# An antibody Fv against acyl carrier protein

The starting design was an antibody Fv whose heavy chain (HC) and light chain (LC) sat against an acidic, largely helical face of an acyl carrier protein from the Terrabacteria group.

Target sequence: MSSEEILEKVKAIIVEQLGVADTAVTMEASFIDDLGADSLDIVELVMAIEEEFDIEIPDSDAEKVVTVGDVVDYIKENVQ

Starting design: VH: EVTLKESGPALVKPTQTLTLTCTFSGFSLSTSMKGVGWIRQPPGKALEWLANIGKSGRKYYNPSLKNRLTISKDTSKNQVVLTMTNMDPVDTATYYCARFYLRSGDVWGQGTMVTVSS VL: DIQMTQSPSSLSASVGDRVTITCLASEDVKYYVAWYQQKPGKAPKLLIYAHIRLVSGVPSRFSGSGSGTDYTLTISSLQPEDFATYYCQQSRSSTTTFGGGTKVEIK

Here is the predicted structure of the unmutated complex.
Amino acid sequence: MSSEEILEKVKAIIVEQLGVADTAVTMEASFIDDLGADSLDIVELVMAIEEEFDIEIPDSDAEKVVTVGDVVDYIKENVQ
Amino acid sequence: EVTLKESGPALVKPTQTLTLTCTFSGFSLSTSMKGVGWIRQPPGKALEWLANIGKSGRKYYNPSLKNRLTISKDTSKNQVVLTMTNMDPVDTATYYCARFYLRSGDVWGQGTMVTVSS
Amino acid sequence: DIQMTQSPSSLSASVGDRVTITCLASEDVKYYVAWYQQKPGKAPKLLIYAHIRLVSGVPSRFSGSGSGTDYTLTISSLQPEDFATYYCQQSRSSTTTFGGGTKVEIK
Repeated sequence: MSSEEILEKVKAIIVEQLGVADTAVTMEASFIDDLGADSLDIVELVMAIEEEFDIEIPDSDAEKVVTVGDVVDYIKENVQ
Repeated sequence: EVTLKESGPALVKPTQTLTLTCTFSGFSLSTSMKGVGWIRQPPGKALEWLANIGKSGRKYYNPSLKNRLTISKDTSKNQVVLTMTNMDPVDTATYYCARFYLRSGDVWGQGTMVTVSS
Repeated sequence: DIQMTQSPSSLSASVGDRVTITCLASEDVKYYVAWYQQKPGKAPKLLIYAHIRLVSGVPSRFSGSGSGTDYTLTISSLQPEDFATYYCQQSRSSTTTFGGGTKVEIK
């Protein structure tokens, strides 16, 4: 799965969950600083990503996520 | 409107294989972030999760029942099928299928009662 | 596997009472907790997911709280339609489990 395909799926989740504009969701965007997520929004986003891609994200990996790009990169490395 | 409906036999003899079909509408396993799972409930007892199947076709089973369960899907028919082998009277229960979103059963079927008896 | 120990198994309460139901997970479930209501002869109904997120249409008298291994469902002012059995569910692992249920009965 290409980074572009992954980003499109992740963007759909972020737009739905956070109510942000499609154009705000870039690889560089920070969930907290740029997209306005709080800690519970992050839990919900992680759950939605795990369900969309049929993966389980360990807490240690979830804690390292800051930007949309971090998520896209993680998925690319861990989705079969 | 999202709906799910369980179908299958109401009566099964011990040692037989149970096959249940969940037919759903209002969402698609091929295009949504949703999954489908099966939960059972013996009369007067607690809910027991059986199995889930996700968009990618990845399957998850209750570890205590894993050797007896098979879950599959036919996305073109909006159906999920559960097979449970070697049925026993203790398996008498209402069997539910449910849509799973964010790992929670957000829409449930009405359930189907399956009695396992000679 | 992650066990969910739900308490109490039953309770009696009056309309207007504050009701508290507790689930204890055998390990940290990191907010992956849902709560369900089930009335006799009916399928369960999801009330709360992600431990505090209220499902659309569920009355605001229902709330969730907790962290780590300890999670609580609270009904702030019990109504006649709230007499039911309640279940918690952990979904932190891919092999989800339910609590044993709490039957809330009229006093």

Numbering is sequential along each chain and follows no antibody scheme. Residues without an HC or LC label belong to the target. All structures and binding outcomes here were computed, and none was measured.

CDR-H3 lay at the centre, where HC L102 rested on target M47 and A48 and HC R103 formed a salt bridge with E50. To one side, CDR-H2 met the target loop at D54. To the other, the light chain covered L40, V43 and M47, while LC K30, LC R53 and LC R92 paired with surrounding carboxylates. Each mutant was built on the best design so far, called the working design, and compared with it.

## The central helix and its neighbouring loop

HC L102R appeared to improve predicted binding. The arginine kept the leucine's packing against M47 and A48 and its backbone hydrogen bond to E51, and added salt bridges to E44 and E51. Arginine probably suited this spot because its aliphatic stem can cover a hydrophobic patch while its charged tip reaches the acids around it. LC Y32 lost a hydrogen bond to E50, but the mutation was carried forward.

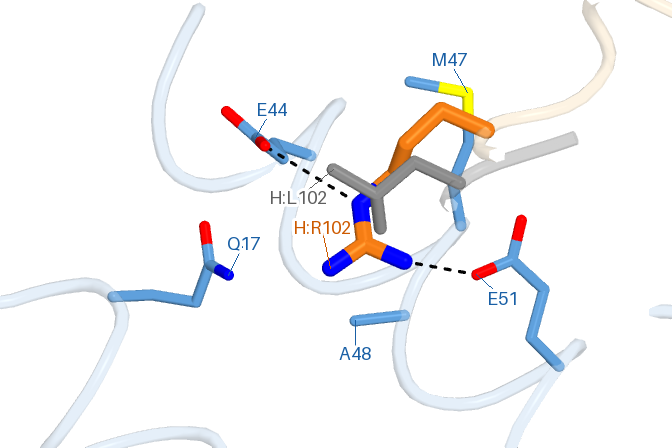
HC L102R is shown near target E44, M47, A48 and E51, with the old side chain gray, the new one orange and target residues blue. These views use one predicted model apiece and draw its polar contacts as dashes; only those that persist from model to model count as bonds in the text.

HC R58S/R102E with LC H51A was expected to weaken binding greatly and was discarded. HC R58 had lain against D54 and I55, and LC H51 against L40. The mutant could not be placed reliably, so its contacts were unknown. Repulsion of HC E102 by E44 and E51 was a plausible cause, though the mutations were not separated.

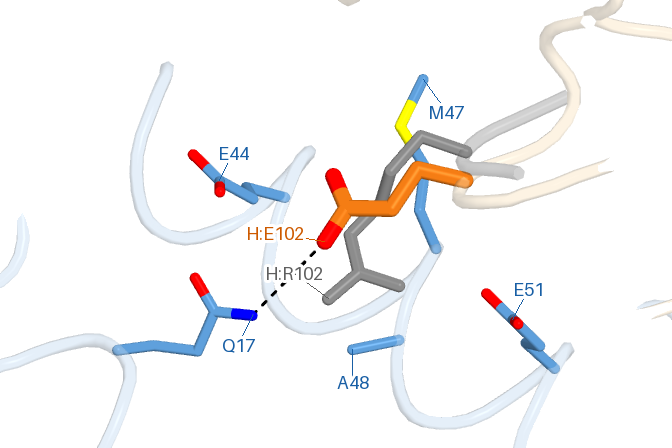
HC R102E is shown with target E44, M47, A48 and E51.

With HC Y60I, predicted binding was better. The CDR-H2 tyrosine had only grazed D54, I55 and E56, and the isoleucine made no lasting contact. Nearby, HC R58 gained a salt bridge to D54 and a hydrogen bond to the I55 backbone, while HC S56 lost a hydrogen bond to D54. The benefit may therefore have been indirect. The mutation joined the working design.

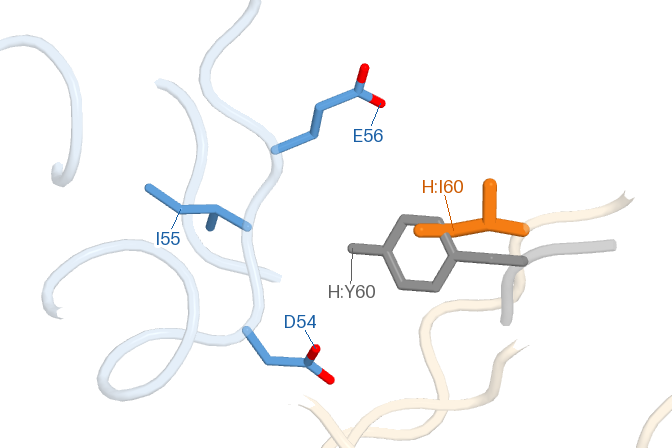
HC Y60I is shown beside target D54, I55 and E56.

In terms of predicted binding, the reversion HC R102L was a large step backward. It removed the side chain that bridged to E44 and E51, and no dependable bound arrangement emerged. This supported the idea that hydrophobic bulk alone served the position poorly, and the arginine stayed.

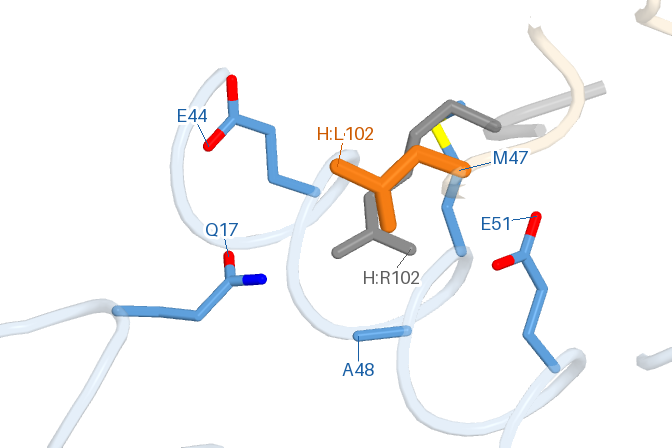
HC R102L is shown with target E44, M47, A48 and E51.

## CDR-H1 and CDR-H2

Once HC G35K was made, the modelled interaction was greatly strengthened. Neither glycine nor lysine at this CDR-H1 position touched the target steadily, so direct contacts did not explain the gain. Elsewhere, HC S56 regained its bond to D54, HC R103 bonded to the I57 backbone and LC Y31 met S39, while HC K55 let go of E52 and HC G57 of D54. The lysine may have adjusted the loops or added attraction to an acidic surface. It was kept.

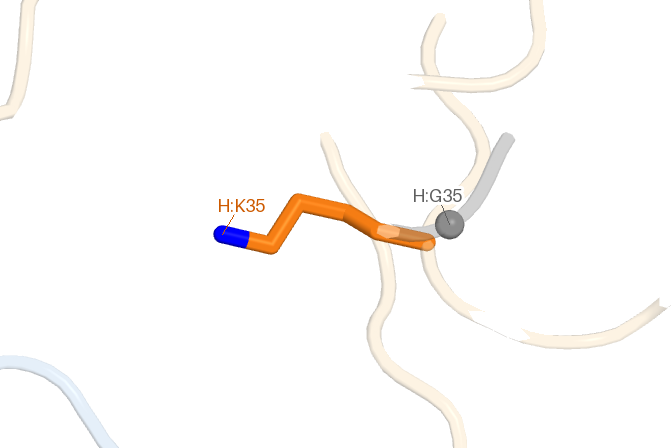
HC G35K is shown with no target residue close enough to be drawn.

HC R58Y/F100Y with LC Y49N left the Fv a weaker predicted binder and was dropped. HC Y58 leaned on E56 in place of the arginine's hydrogen bond to the D54 backbone. HC Y100 skimmed E51 as the phenylalanine had, and the framework residue LC N49 lost a marginal contact with E44. HC R102 also lost its salt bridge to E51, so the cost may have arisen partly outside the mutated positions.

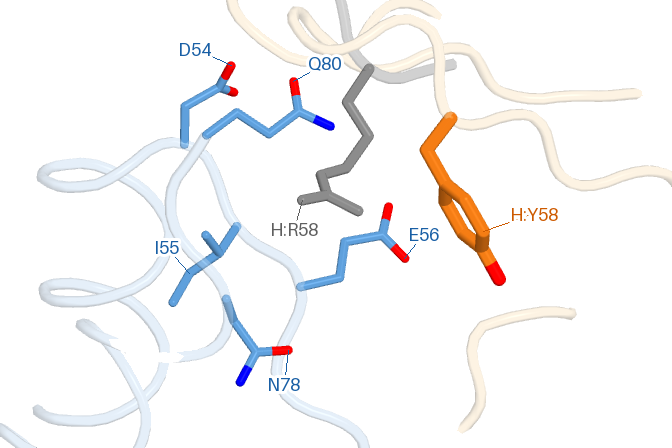
HC R58Y is shown with target D54, I55, E56, N78 and Q80.

HC G54R appeared to have little effect on predicted binding. Where glycine had scarcely reached D54, arginine formed a salt bridge with it, bonded to the I55 backbone and lay against E56. However, HC K55 lost its backbone hydrogen bond to D54. That loss, or the cost of ordering and desolvating a long charged side chain, may have cancelled the gains. Glycine was retained.

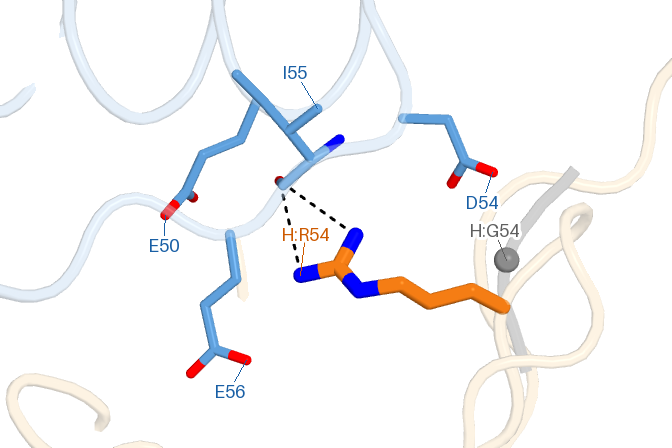
HC G54R is shown with target E50, D54, I55 and E56.

## CDR-H3 and the surrounding loops

HC G54A/G57L/R102Q was expected to weaken binding sharply and was rejected. Neither new CDR-H2 side chain made substantial contact. HC Q102 kept the M47 packing and the backbone bond to E51 but lost A48 and the E51 salt bridge, while HC R58 gained a bridge to E56. The lost charge was a likely contributor, although replacing glycines can also strain a loop.

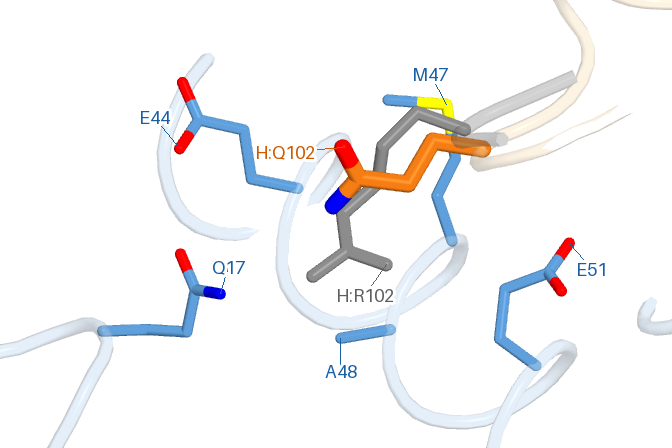
HC R102Q is shown with target E44, M47, A48 and E51.

With HC G54W/R102D and LC K30S, predicted binding was far poorer. HC W54 rested on E56, but HC D102 lost A48 and put a negative charge beside E51, formerly a salt-bridge partner. LC S30 gave up the lysine's bridges to D59 and E63. As with glutamate earlier, an acid at HC position 102 looked ill suited, though its share was uncertain. None of these mutations was kept.

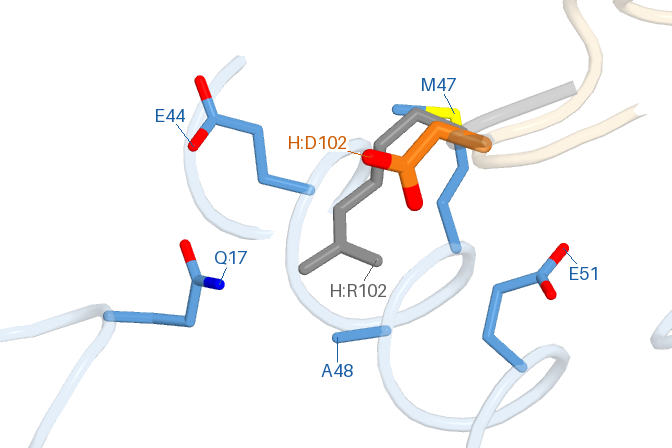
HC R102D is shown with target E44, M47, A48 and E51.

For computed binding, HC K55N/R103H with LC A50H was a major setback. HC H103 replaced the salt bridge to E50 with a hydrogen bond and no longer reached the I57 backbone, and LC K30 lost its bridges to D59 and E63. HC N55 gained hydrogen bonds to E52, and LC H50 settled against V43 and M47. Histidine is mostly uncharged at neutral pH, so these additions may have been a poor trade for the lost ion pairs. The mutant was set aside.

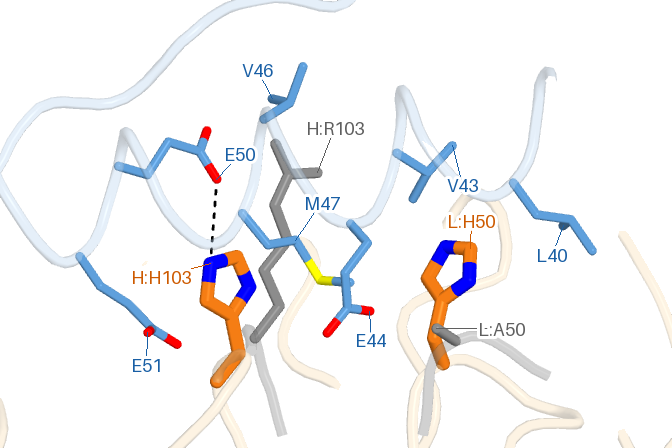
HC R103H and LC A50H are shown with target V43, M47, E50 and E51.

Once HC R102L was made again, now alongside HC K35, the modelled interaction was severely undermined. Leucine held M47 and the backbone bond to E51 but lost A48 and the E51 salt bridge. As the only mutation, it gave good grounds to infer that arginine's charge and reach mattered, and HC R102 remained.

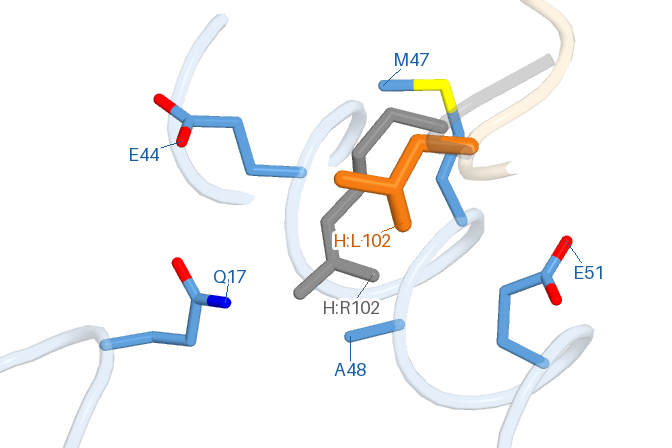
HC R102L is shown near target E44, M47, A48 and E51.

## CDR-L1 at V43 and M47

LC Y32I left the Fv a weaker predicted binder. Tyrosine had spanned V43 and M47, whereas the shorter, branched isoleucine reached only V43, and LC K30 lost its bridge to D59. Poorer coverage of the hydrophobic patch may have contributed, and the mutation was not adopted.

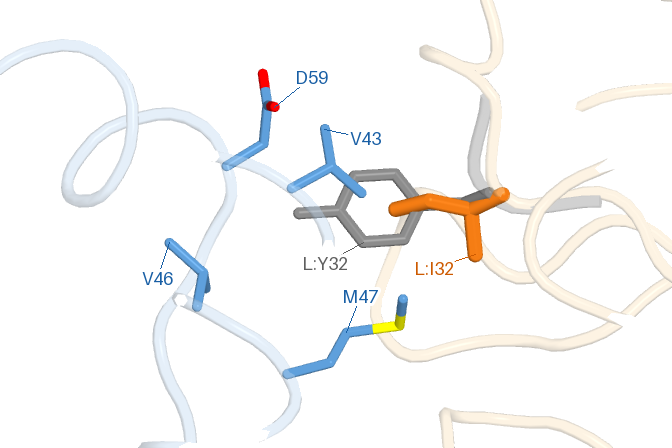
LC Y32I is shown with target V43, V46, M47 and D59.

LC Y32F appeared to impair predicted binding severely. Phenylalanine still covered V43 and M47, although neighbouring LC Y31 lost contact with L40. Coverage alone was therefore not the whole explanation. Both replacements lacked the hydroxyl, which suggested a role for it, but it had no steady hydrogen bond to the target in the working design, and the contacts did not explain so large a loss. Tyrosine stayed.

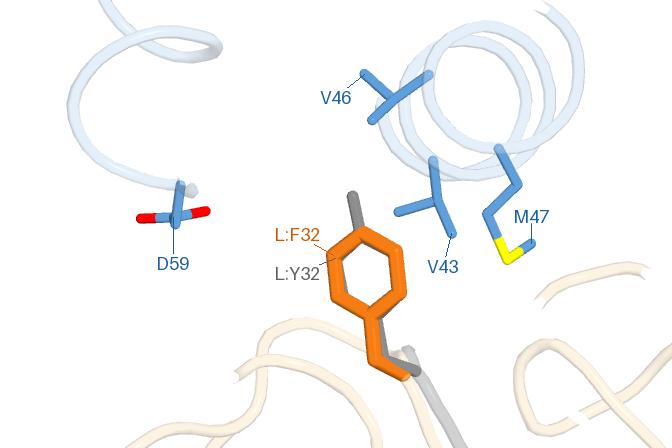
LC Y32F is shown with target V43, V46, M47 and D59.

## The heavy chain near E51 and D54

HC K35I was expected to weaken binding and was not kept. Isoleucine brushed E51, where lysine had made no stable contact. The HC R103 bond to I57 and the LC Y31 contact with S39, both of which had arrived with the lysine, disappeared, and the CDR-H2 bonds to D54 rearranged. This fitted an indirect role for lysine that a hydrophobic side chain could not fully supply.

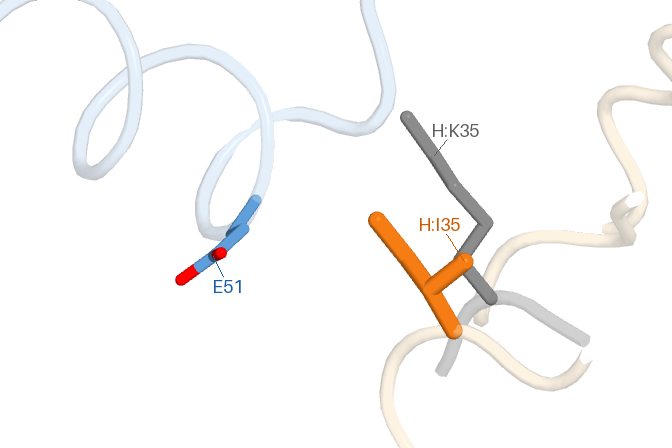
HC K35I is shown with target E51.

With HC R58K, predicted binding was comparable. Lysine lost the hydrogen bond to the D54 backbone and only grazed E56, so that bond seemed dispensable, at least while the positive charge was preserved. The working design kept its arginine.

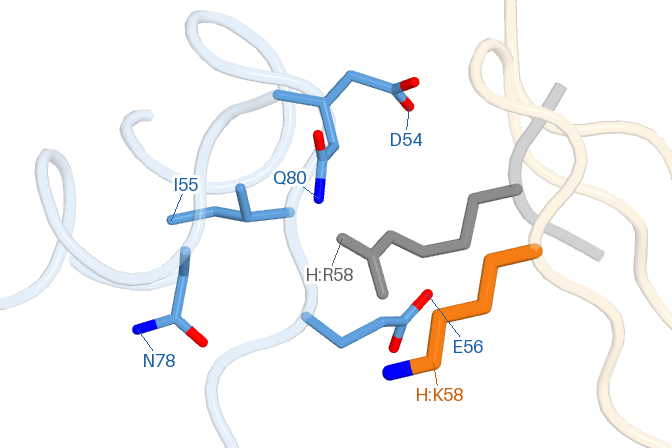
HC R58K is shown with target D54, I55, E56, N78 and Q80.

## The flanks at L40 and D54

In predicted binding, LC Y31F/Y32F/I52R fell far behind the working design and was discarded. LC Y31 had covered S39, L40 and V43, but LC F31 only skimmed S39 and L40. LC F32 and LC R52 kept their predecessors' packing partners. Around E44, HC R102 gained a salt bridge and LC Y49 a hydrogen bond, while LC R53 lost its packing. LC Y32F had been very costly alone and could have accounted for the result, leaving the other mutations unjudged.

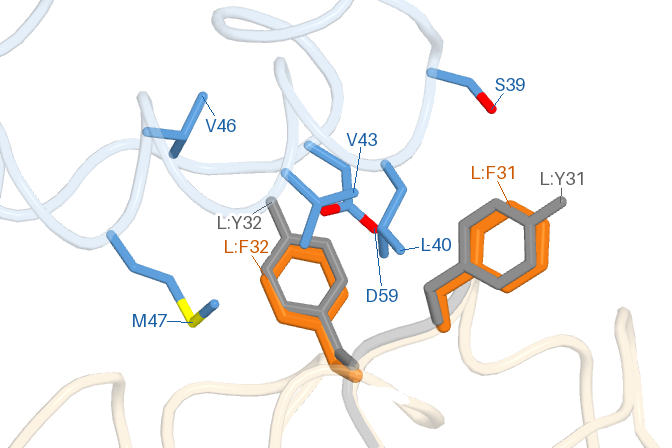
LC Y31F/Y32F is shown with target S39, L40, V43 and M47.

Once HC K55S and LC K30N/Y31F were made, the modelled interaction was strengthened. HC S55 kept the backbone hydrogen bond to D54 without the lysine's packing. LC N30 gave up the salt bridges to D59 and E63, and LC F31 held S39 and L40 but not V43. These contact losses did not explain the improvement, and no single mutation could be credited. All three were carried forward.

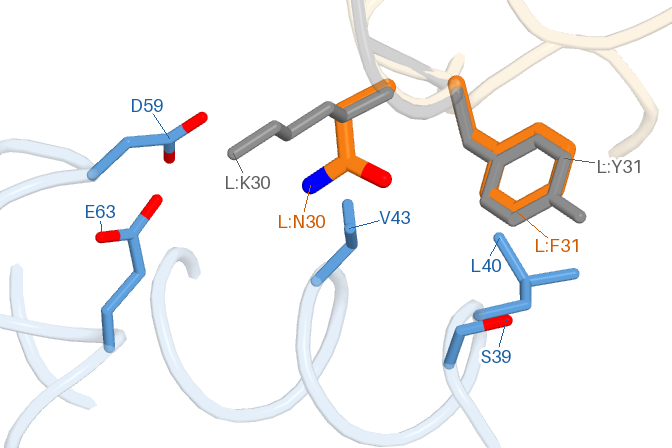
LC K30N/Y31F is shown with target S39, L40, V43, D59 and E63.

## The whole interface

The best design carried HC G35K/K55S/Y60I/L102R and LC K30N/Y31F. It was predicted to bind far better than the start, with a confidently modelled interface.

Final design: VH: EVTLKESGPALVKPTQTLTLTCTFSGFSLSTSMKKVGWIRQPPGKALEWLANIGSSGRKIYNPSLKNRLTISKDTSKNQVVLTMTNMDPVDTATYYCARFYRRSGDVWGQGTMVTVSS VL: DIQMTQSPSSLSASVGDRVTITCLASEDVNFYVAWYQQKPGKAPKLLIYAHIRLVSGVPSRFSGSGSGTDYTLTISSLQPEDFATYYCQQSRSSTTTFGGGTKVEIK

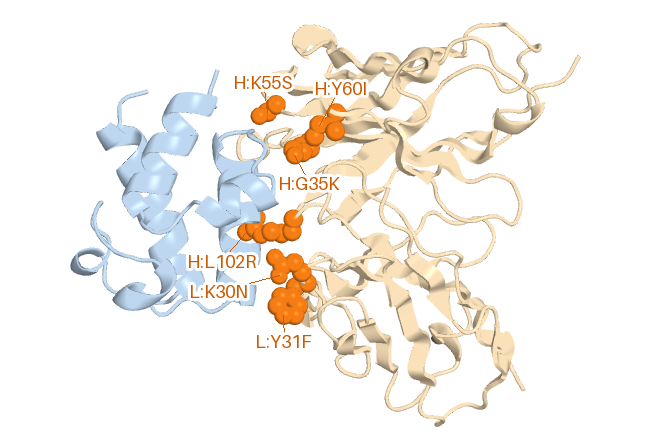
The final complex is shown with the target pale blue, the binder pale orange and the side chains that differ from the start as orange spheres.

The predictions favored a binder that covers this target's hydrophobic strip from L40 to A48 and meets the acids around it with long, basic side chains. The clearest preference was for arginine at HC 102, lying over M47 and A48 and pairing with E51. HC R103, LC R53 and LC R92 paired with E50, E44 and D59, respectively, though none was tested alone. Tyrosine was preferred at LC 32, over V43 and M47, while LC F31, LC H51 and LC I52 covered L40. Lysine at HC 35 and isoleucine at HC 60 seemed to help indirectly, although the latter touched E56 in the final complex. CDR-H2 held D54 largely through hydrogen bonds and tolerated some variation.

The predictions argued against leucine at HC 102 and, less directly, against glutamine or an acid there and histidine at HC 103. They also disfavored replacing LC Y32, even with phenylalanine. Salt bridges were not rewarded everywhere: adding one from HC 54 brought no gain, and the best design did without those from LC 30.